A nanobody against the DUF3868 domain-containing protein of Terrimonas sp.

The nanobody covered a surface of strands and loops on the DUF3868 domain-containing protein from Terrimonas sp., reaching a tryptophan in a helix as well. This surface mixed charged side chains with hydrophobic ones and exposed backbone. All structures and outcomes described here were computed, and none was measured in the laboratory.

Target sequence: MKILITYLVTLTIFTLSCFGQKSINLIMSIDNQIAVGSLSNIEITLINHDDIKESIEVSYYPGNLSISDSGYKKLLSADIKYMLLTFNYFENCKSGQKKYNYEIEVKKSWLENHFTVLNIYNTNKRQYKNVYMPLPSKNYTYEVIYPGGSVRRVTKKMLSNDCN

Starting nanobody: EVQLQASGGGLVQAGGSLRLSCAASGSDFDPLAMAWYRQSPGKERELVAKSERRSTEYADSVKGRFTISNDAAKNTVDLQMNSLKPEDTAVYYCNAVVVLPRGGREYPYEVWGQGTQVTVSS

Computed backbone of the complex, before any changes:
């Protein structure tokens, strides 16, 4: 009985260690398309107050940003000046595949929420060019939606409600 | 709400120097970018210098004469202006791009300070 209990406890601890991954509930959209299978080289880079960089490779599918337990503990460190989410995006066009490099400064609080929605917009595209201000030195911008936020910005569409 | 306050303007002779300072109010100020713009009478506002996390940009007309710098301890962005010319005469504005809650979302947006006059006499 003692040997069997020791084996079960050891096996349980061992199996938990083998699957040490943290899942962050993140949904990304790019140009109003849910990003599915078109991303590569997804990393979070941490910059501390001494400007020392450390990159953490992550994997993504809608609703799941997967990171190791050790990587997640680093994300929660108090010695982070800022952090960057970086990845490549591939868009299939009739002229061929286009590649975009995205770099977004993310807040620690966005990764700690019950859910986070990150909507990214290419401001060179006609539908966004005069709607959103691009990020400094970039051709894209974003918005973030999370729990506990009050609710939504007022637009001309909402004021002229056409729910008919 | 973040407010920006520009200071340090004044009258200076050609060839002189002046230092502008842009101070932000509020405890959670961590902008993506800070910049200085200027506007002369009858002209459009133009970028003078911009500081981002990893890059700095200058207008061609001020390269080598002006230097933008950050002071994290004072929460300011300064513009050191050397070898001033009469054509540098303008109202100077500081600007920041911030990410703060606004209407239930977070997204990047601009905040502007009030202008400070710089006059360079010949």
């Amino acid at each position: 009985m003692k040997i069997l209990i020791t084996y079960l406890v050891t096996l349980t601890i061992f199996t938990l260690s083998c699957f040490g991954q943290k899942s962050i509930n993140l949904i990304m959209s790019i140009d109003n398309q849910i990003a599915v299978g078109s991303l590569s080289n997804i990393e979070i880079t941490l910059i501390n107050h001494d400007d020392i960089k450390e990159s953490i490779e992550v994997s993504y599918y809608p609703g799941n940003l997967s990171i190791s337990d050790s990587g997640y503990k680093k994300l929660l460190s108090a010695d982070i000046k800022y952090m960057l989410l970086t990845f490549n995006y591939f868009e299939n066009c009739k002229s061929g595949q286009k590649k975009y490099n995205y770099e977004i400064e993310v807040k620690k609080s966005w990764l700690e929420n019950h859910f986070t929605v990150l909507n990214i917009y290419n401001t060179n595209k006609r539908q966004y060019k005069n709607v959103y201000m691009p990020l400094p030195s970039k051709n894209y911008t974003y918005e973030v939606i999370y729990p506990g936020g009050s609710v939504r910005r007022v637009t001309k569409k909402m004021l002229s409600n056409d729910c008919n | 709400e973040v407010q920006l306050q520009a200071s340090g303007g004044g009258l200076v002779q050609a060839g002189g120097s002046l230092r502008l300072s842009c101070a932000a109010s509020g405890s959670d100020f961590d902008p993506l970018a800070m910049a200085w713009y200027r506007q002369s009478p009858g002209k459009e506002r133009e970028l003078v210098a911009k500081s981002e996390r990893r890059s700095t940009e200058y207008a061609d007309s001020v390269k080598g004469r002006f230097t933008i710098s950050n002071d994290a301890a004072k929460n300011t962005v300064d513009l050191q202006m050397n070898s001033l010319k009469p054509e540098d005469t303008a109202v100077y504005y500081c600007n920041a791009v911030v990410v703060l809650p606004r209407g239930g979302r977070e997204y990047p947006y601009e905040v502007w300070g009030q202008g400070t006059q710089v006059t360079v006499s010949s």

Residues are numbered sequentially along each chain, without an antibody numbering scheme. The binder's CDR1 and CDR2 loops met target Tyr82, Glu103, Glu105, Pro136 and Ser137, while CDR3 lay against target Lys107, Trp110, the loop around Leu135 and the stretch from Tyr142 to Tyr146. Every mutation was in the binder, and each mutant was compared with the reference, the best design up to that point.

The first mutation, p.Arg53Lys, changed a CDR2 arginine that rested on target Tyr82 and formed a salt bridge with target Glu105. The mutant ranked lower. Lysine kept both interactions, so the contacts did not explain the loss, although arginine's flat guanidinium group may fit better against the ring.

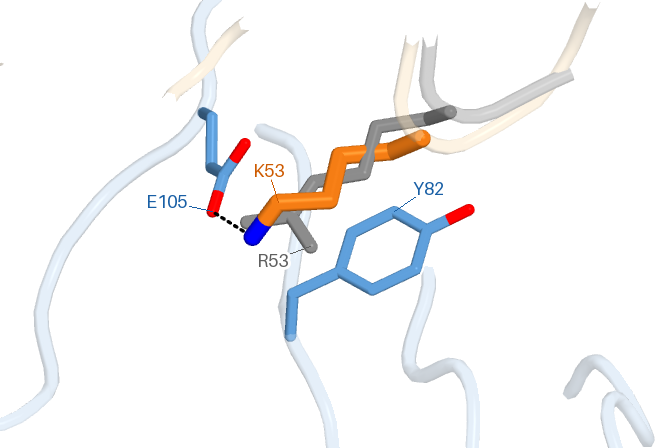
p.Arg53Lys beside target Tyr82 and Glu105, with the old side chain in gray, the new one in orange and target residues in blue. Throughout, dashed lines are the polar contacts of just the one model drawn; some don't hold up in repeat predictions, and the text doesn't count them.

In CDR3, p.Tyr107Phe removed the hydroxyl from a ring lying against target Glu143 and Arg153. The ranking was essentially unchanged, and tyrosine stayed. Phenylalanine touched the same residues, suggesting that the hydroxyl contributed little.

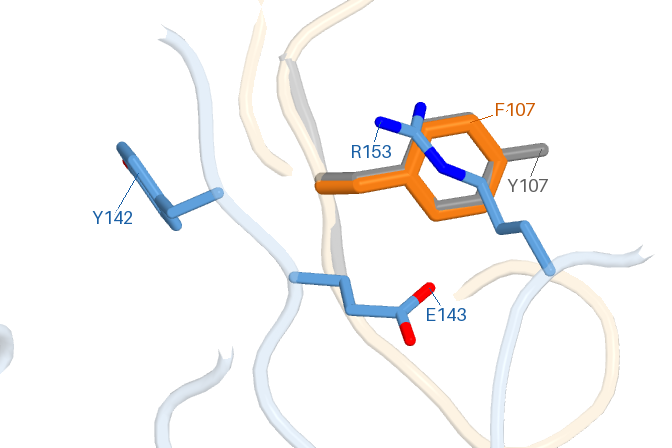
p.Tyr107Phe with target Tyr142, Glu143 and Arg153.

The mutation p.Glu110Val replaced a CDR3 glutamate that leaned on target Met133. The calculation disfavored it. Valine lost that contact and only grazed target Pro136, perhaps being too short for the site. New CDR3 contacts with target Tyr146 and Val151 did not compensate.

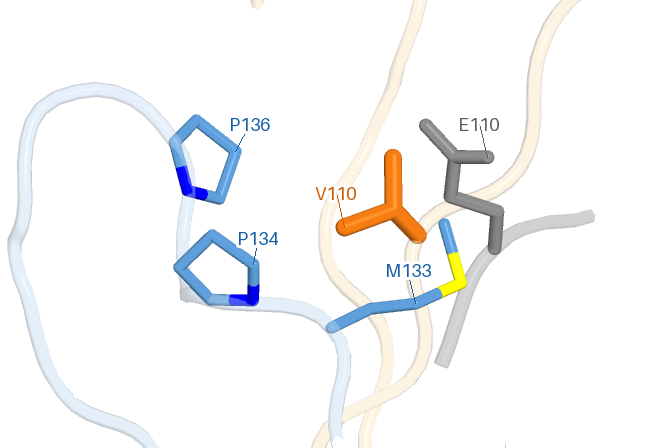
p.Glu110Val near target Met133, Pro134 and Pro136.

Next came p.Arg54Leu + p.Gly103Arg + p.Arg105Tyr. Arg54 in CDR2 had paired with target Glu103 while sitting near the like charge of target Lys53. In CDR3, Gly103 had brushed target Val151, and Arg105 had lain on target Ile145 and formed a salt bridge with target Glu143. The result was a predicted loss. Leu54 packed against target Ile47, Lys53 and Leu84, Arg103 made only glancing contact, and Tyr105 hydrogen-bonded to target Glu143 and the Arg153 backbone. Losing the salt bridges, along with some contacts of binder Val99 and Glu106, may have outweighed the new packing.

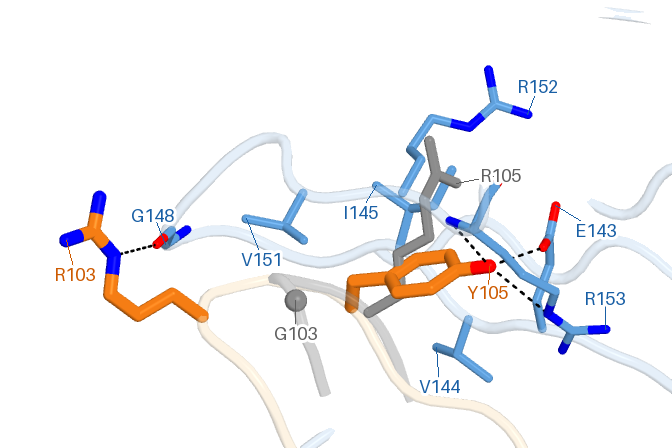
p.Gly103Arg + p.Arg105Tyr among target residues including Glu143, Ile145, Gly148 and Arg153.

With p.Pro101Tyr, a CDR3 proline that scarcely reached target Tyr146 became aromatic. This mutant ranked far lower. The new ring settled against target Tyr146, but binder Val99 lost its backbone hydrogen bond to target Lys107 and its packing against target Lys107 and Trp110. Proline probably helped to hold the loop in shape.

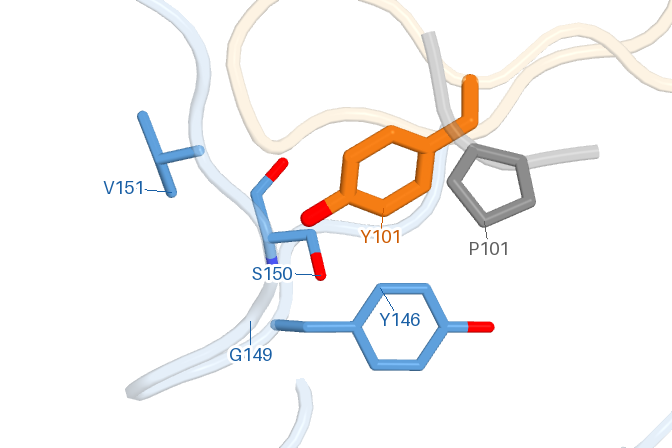
p.Pro101Tyr with target Tyr146, Gly149, Ser150 and Val151.

The combination p.Arg54Ser + p.Gly104Tyr + p.Arg105Tyr replaced the arginines paired with target Glu103 and Glu143, plus a CDR3 glycine that skimmed target Gly149 and Ser150. It was expected to hurt. Ser54 hydrogen-bonded to target Lys53 and Glu103, Tyr104 lay along target Pro147 to Gly149 with a backbone bond to target Tyr146, and Tyr105 repeated its earlier contacts. Binder Val99 lost its hold on target Lys107 and Trp110, a plausible cost that could not be assigned to any one mutation.

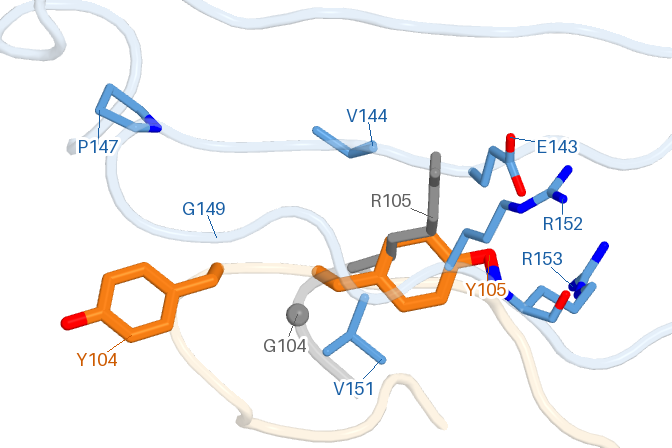
p.Gly104Tyr + p.Arg105Tyr near target Glu143, Pro147, Gly149 and Arg153.

In p.Pro31Val + p.Arg54Leu + p.Gly103Arg, a CDR1 proline with no steady target contact changed along with the partner of target Glu103 and the glycine near target Val151. The mutant ranked below the reference. Val31 stayed off the target, Leu54 packed against target Ile47, Lys53, Leu84 and Glu103, and Arg103 made a backbone bond to target Ser150. Binder Asp30 gained a salt bridge to target Lys107, but the bridge to target Glu103 was gone and binder Ala33 and Glu52 no longer packed against target Pro136. Either loss could have contributed.

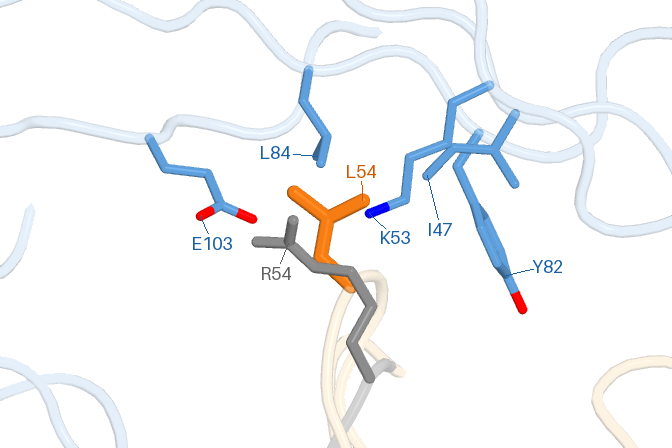
p.Arg54Leu among target Ile47, Lys53, Tyr82, Leu84 and Glu103.

The mutation p.Val97Ile enlarged a CDR3 residue resting on target Pro136. It was predicted to be neutral and was not kept. Isoleucine also reached target Met133, so there appeared to be room for the extra carbon but little reward.

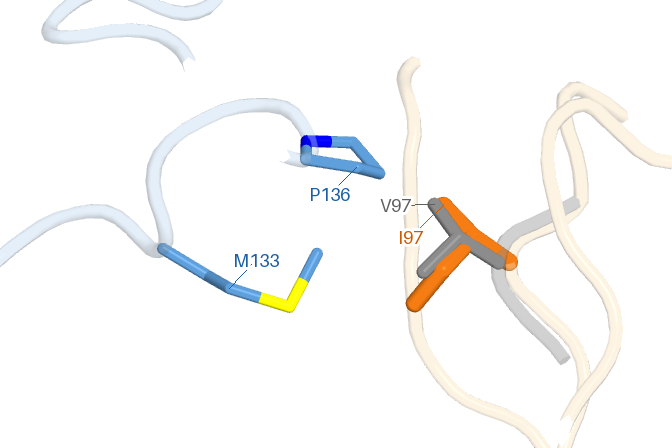
p.Val97Ile beside target Met133 and Pro136.

On its own, p.Gly104Glu put an acid in place of the glycine that skimmed target Gly149 and Ser150. A large predicted loss followed. Glutamate found no lasting partner, and binder Val99 stopped packing against target Lys107. The loop may depend on glycine's backbone freedom here, or tolerate the charge poorly.

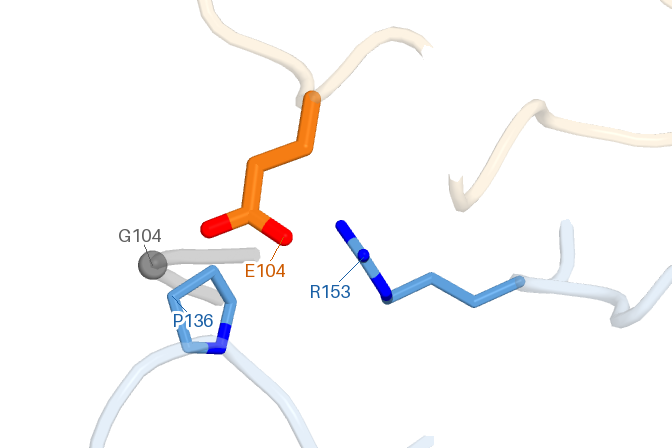
p.Gly104Glu with target Pro136 and Arg153, the old binder overlaid on the new pose.

The mutation p.Val99Trp altered the CDR3 valine that sat against target Lys107 and Trp110 and bonded to that lysine through its backbone. It was strongly disfavored by the calculation. Tryptophan touched target Lys107, Tyr142 and Val144 but gave up the hydrogen bond and the contact with target Trp110. Binder Glu106 also lost its bond to target Trp110, suggesting that the bulky ring disturbed a closely fitted site.

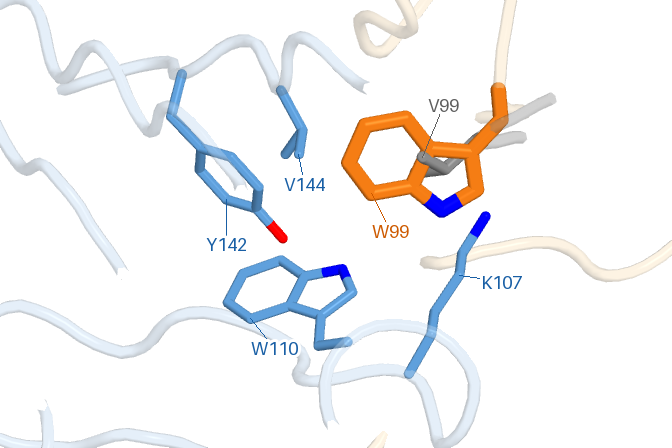
p.Val99Trp among target Lys107, Trp110, Tyr142 and Val144.

Within CDR3, p.Gly104Gln + p.Tyr107His + p.Pro108Leu changed the glycine near target Gly149, the tyrosine on target Glu143 and Arg153, and a proline nestled against target Leu135 and Tyr142. The mutant ranked far lower. It could not be placed reliably on the target, leaving no contacts to interpret. Replacing both a glycine and a proline may have reshaped the loop.

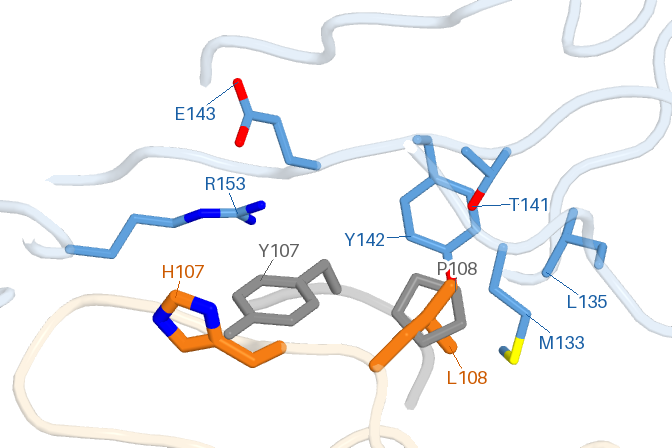
p.Tyr107His + p.Pro108Leu overlaid on the reference pose, near target Leu135, Tyr142, Glu143 and Arg153.

Back in CDR2, p.Lys50Arg replaced a lysine that only just reached target Pro136 and Ser137. This was a predicted gain, and the mutant became the reference. Arginine packed against target Pro136, probably because its longer, flatter side chain covered the proline better while keeping the same charge.

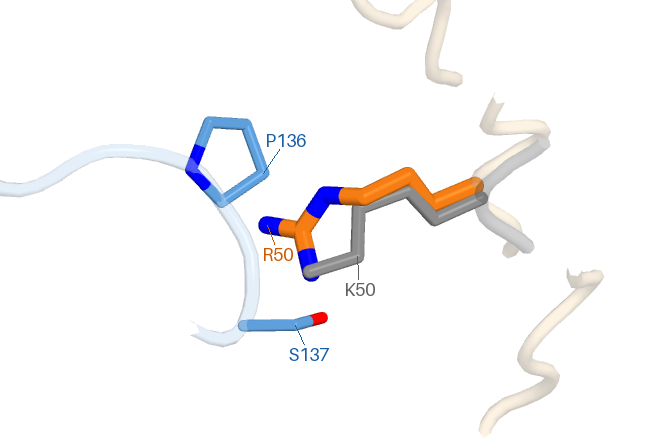
p.Lys50Arg beside target Pro136 and Ser137.

On that background came p.Glu57Pro + p.Arg105Phe + p.Tyr107Ser. Glu57 in CDR2 had grazed target Ser137. Arg105 had paired with target Glu143 and touched target Ile145, Val151 and Arg153, while Tyr107 had rested on target Glu143. The mutant ranked higher, and all three mutations were carried forward. Pro57 remained peripheral, Phe105 lay across target Glu143 and Ile145, and Ser107 still touched target Glu143. Binder Glu106 gained a hydrogen bond to target Tyr146. The salt bridge was dispensable in this setting, and CDR3 may have sat more snugly, but no single mutation could be credited.

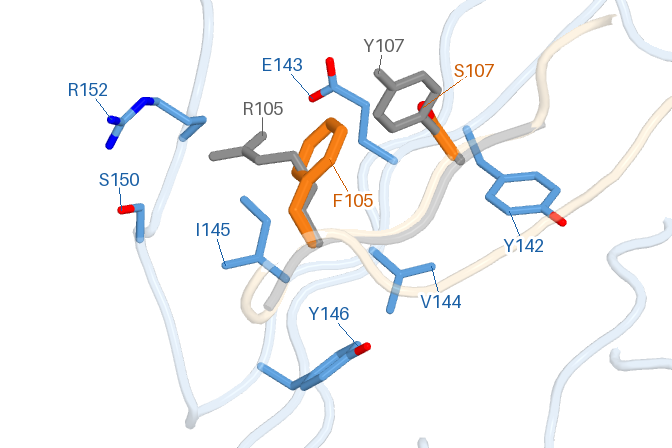
p.Arg105Phe + p.Tyr107Ser along target Tyr142 to Tyr146.

The mutant p.Gly104Ile + p.Glu106Ile + p.Glu110Tyr followed. In the new reference, Gly104 made a backbone bond to target Tyr146, and Glu110 leaned on target Met133. Glu106 formed a salt bridge with target Lys107, hydrogen bonds to target Trp110 and Tyr146, and a backbone bond to target Val144. The combination was expected to hurt badly. Ile104 lost its backbone bond, while Ile106 kept only the bond to target Val144 and packing against target Tyr146. Tyr110 retained target Met133 and bonded to the backbone of target Pro134. Loss of the polar network around binder position 106 was a likely, though not isolated, cause.

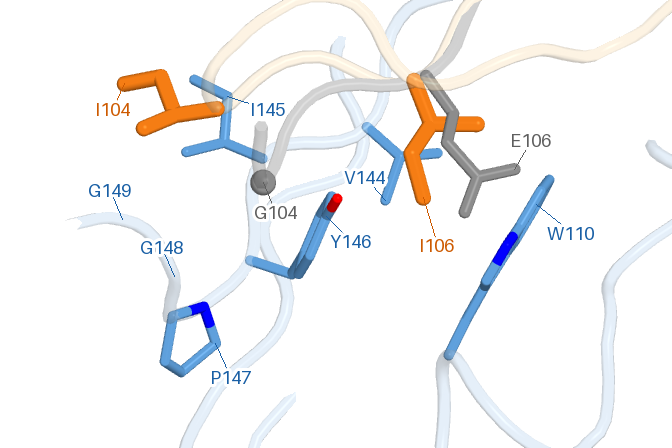
p.Gly104Ile + p.Glu106Ile with target Trp110 and Val144 to Gly149.

In p.Arg50Gly + p.Glu106Asp + p.Pro108Leu, the same glutamate was shortened, and the arginine on target Pro136 and Ser137 and the proline on target Leu135 and Tyr142 were replaced. The predicted loss was large. Gly50 made no stable contact, Asp106 kept its hydrogen bonds but not the salt bridge to target Lys107, and Leu108 touched the same partners as proline. Binder Val99 also lost contacts. Aspartate's shorter reach and the missing arginine may both have mattered.

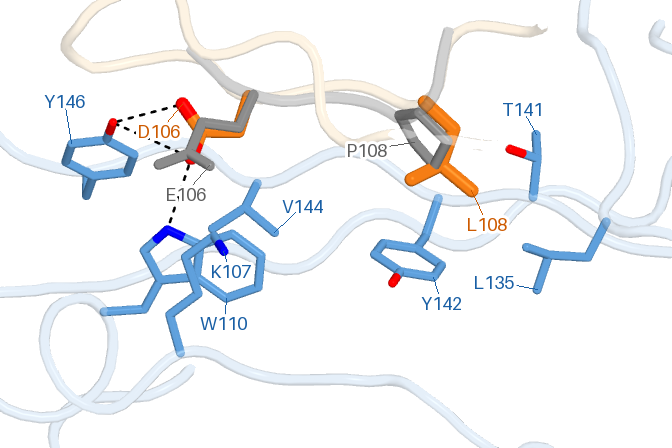
p.Glu106Asp + p.Pro108Leu near target Lys107, Trp110, Leu135, Tyr142 and Tyr146.

The mutation p.Phe105Tyr added a hydroxyl to the ring lying on target Glu143 and Ile145. The mutant ranked about level with the reference, which was retained. Tyrosine hydrogen-bonded to target Glu143 and exchanged target Ile145 for Arg153 as a packing partner, apparently an even trade.

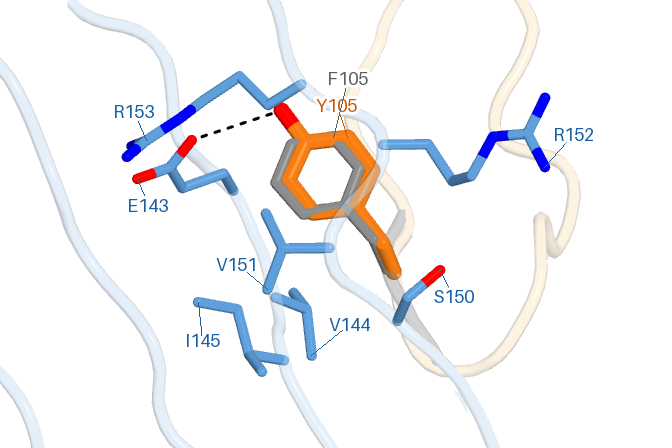
p.Phe105Tyr near target Glu143, Ile145 and Arg153.

With p.Leu32His + p.Arg53Tyr + p.Arg54Tyr, rings replaced a CDR1 leucine that touched target Glu105 and the CDR2 arginines paired with target Glu105 and Glu103. The calculation strongly disfavored this mutant. It gave no trustworthy model of the complex, so the cause was uncertain, but removing the positive charges facing those acids was a reasonable suspect.

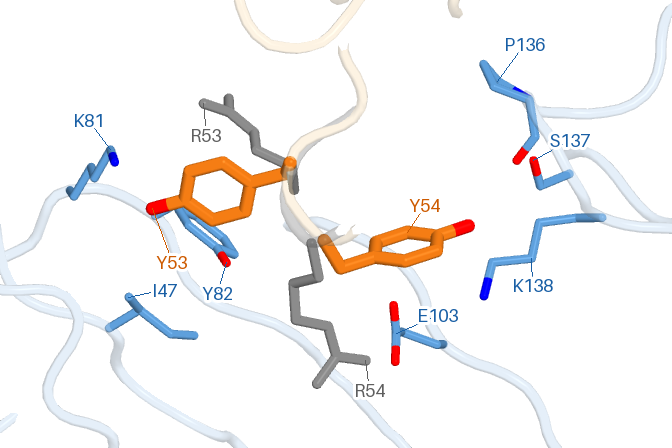
p.Arg53Tyr + p.Arg54Tyr overlaid on the reference pose, with target residues including Tyr82, Glu103 and Pro136.

The mutation p.Glu106Pro changed only the glutamate that linked target Lys107, Trp110, Val144 and Tyr146. It ranked far below the reference. No dependable pose emerged. Proline has neither a carboxylate nor a backbone NH and restricts the chain, so it probably undermined the side-chain network and the backbone pairing together.

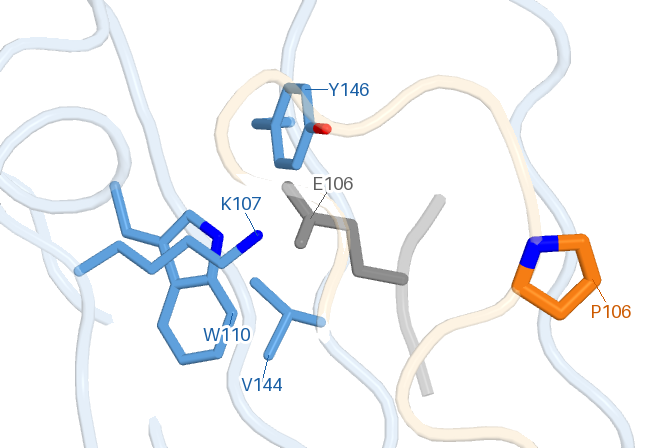
p.Glu106Pro overlaid on the reference pose, with target Lys107, Trp110, Val144 and Tyr146.

The best design overall was p.Lys50Arg + p.Glu57Pro + p.Arg105Phe + p.Tyr107Ser, which ranked higher than the starting nanobody and had a confidently predicted interface.

Final nanobody: EVQLQASGGGLVQAGGSLRLSCAASGSDFDPLAMAWYRQSPGKERELVARSERRSTPYADSVKGRFTISNDAAKNTVDLQMNSLKPEDTAVYYCNAVVVLPRGGFESPYEVWGQGTQVTVSS

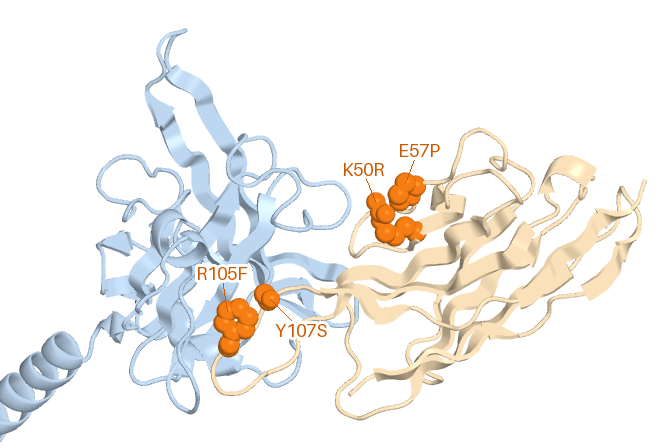
The final complex, with the target in pale blue, the binder in pale orange and side chains that differ from the start as orange spheres.

Against this target, the predictions favored a CDR3 anchored by Glu106 and a compact Val99, both meeting target Lys107 and Trp110. Every replacement of either came with a large predicted loss, and Val99 lost contacts in many other low-ranking mutants. Binder Pro101 and Gly104 were best left alone, probably for the sake of loop shape, and Glu110 was preferred to valine beside target Met133. Binder Gly103 and Pro108 changed only in disfavored combinations, so their own importance remained unresolved. There was more latitude elsewhere in the binder: position 97 accepted valine or isoleucine, 107 did not need its tyrosine, and 105 took phenylalanine or tyrosine in the final background.

In CDR2, the predictions favored arginine over lysine both at position 50, against target Pro136, and at position 53, against target Tyr82 and Glu105. They also supported keeping Arg54 opposite target Glu103, though only through combined mutations. The changes to avoid were those that stripped these charge pairs or added CDR3 bulk that made new contacts at the expense of binder Val99 and Glu106.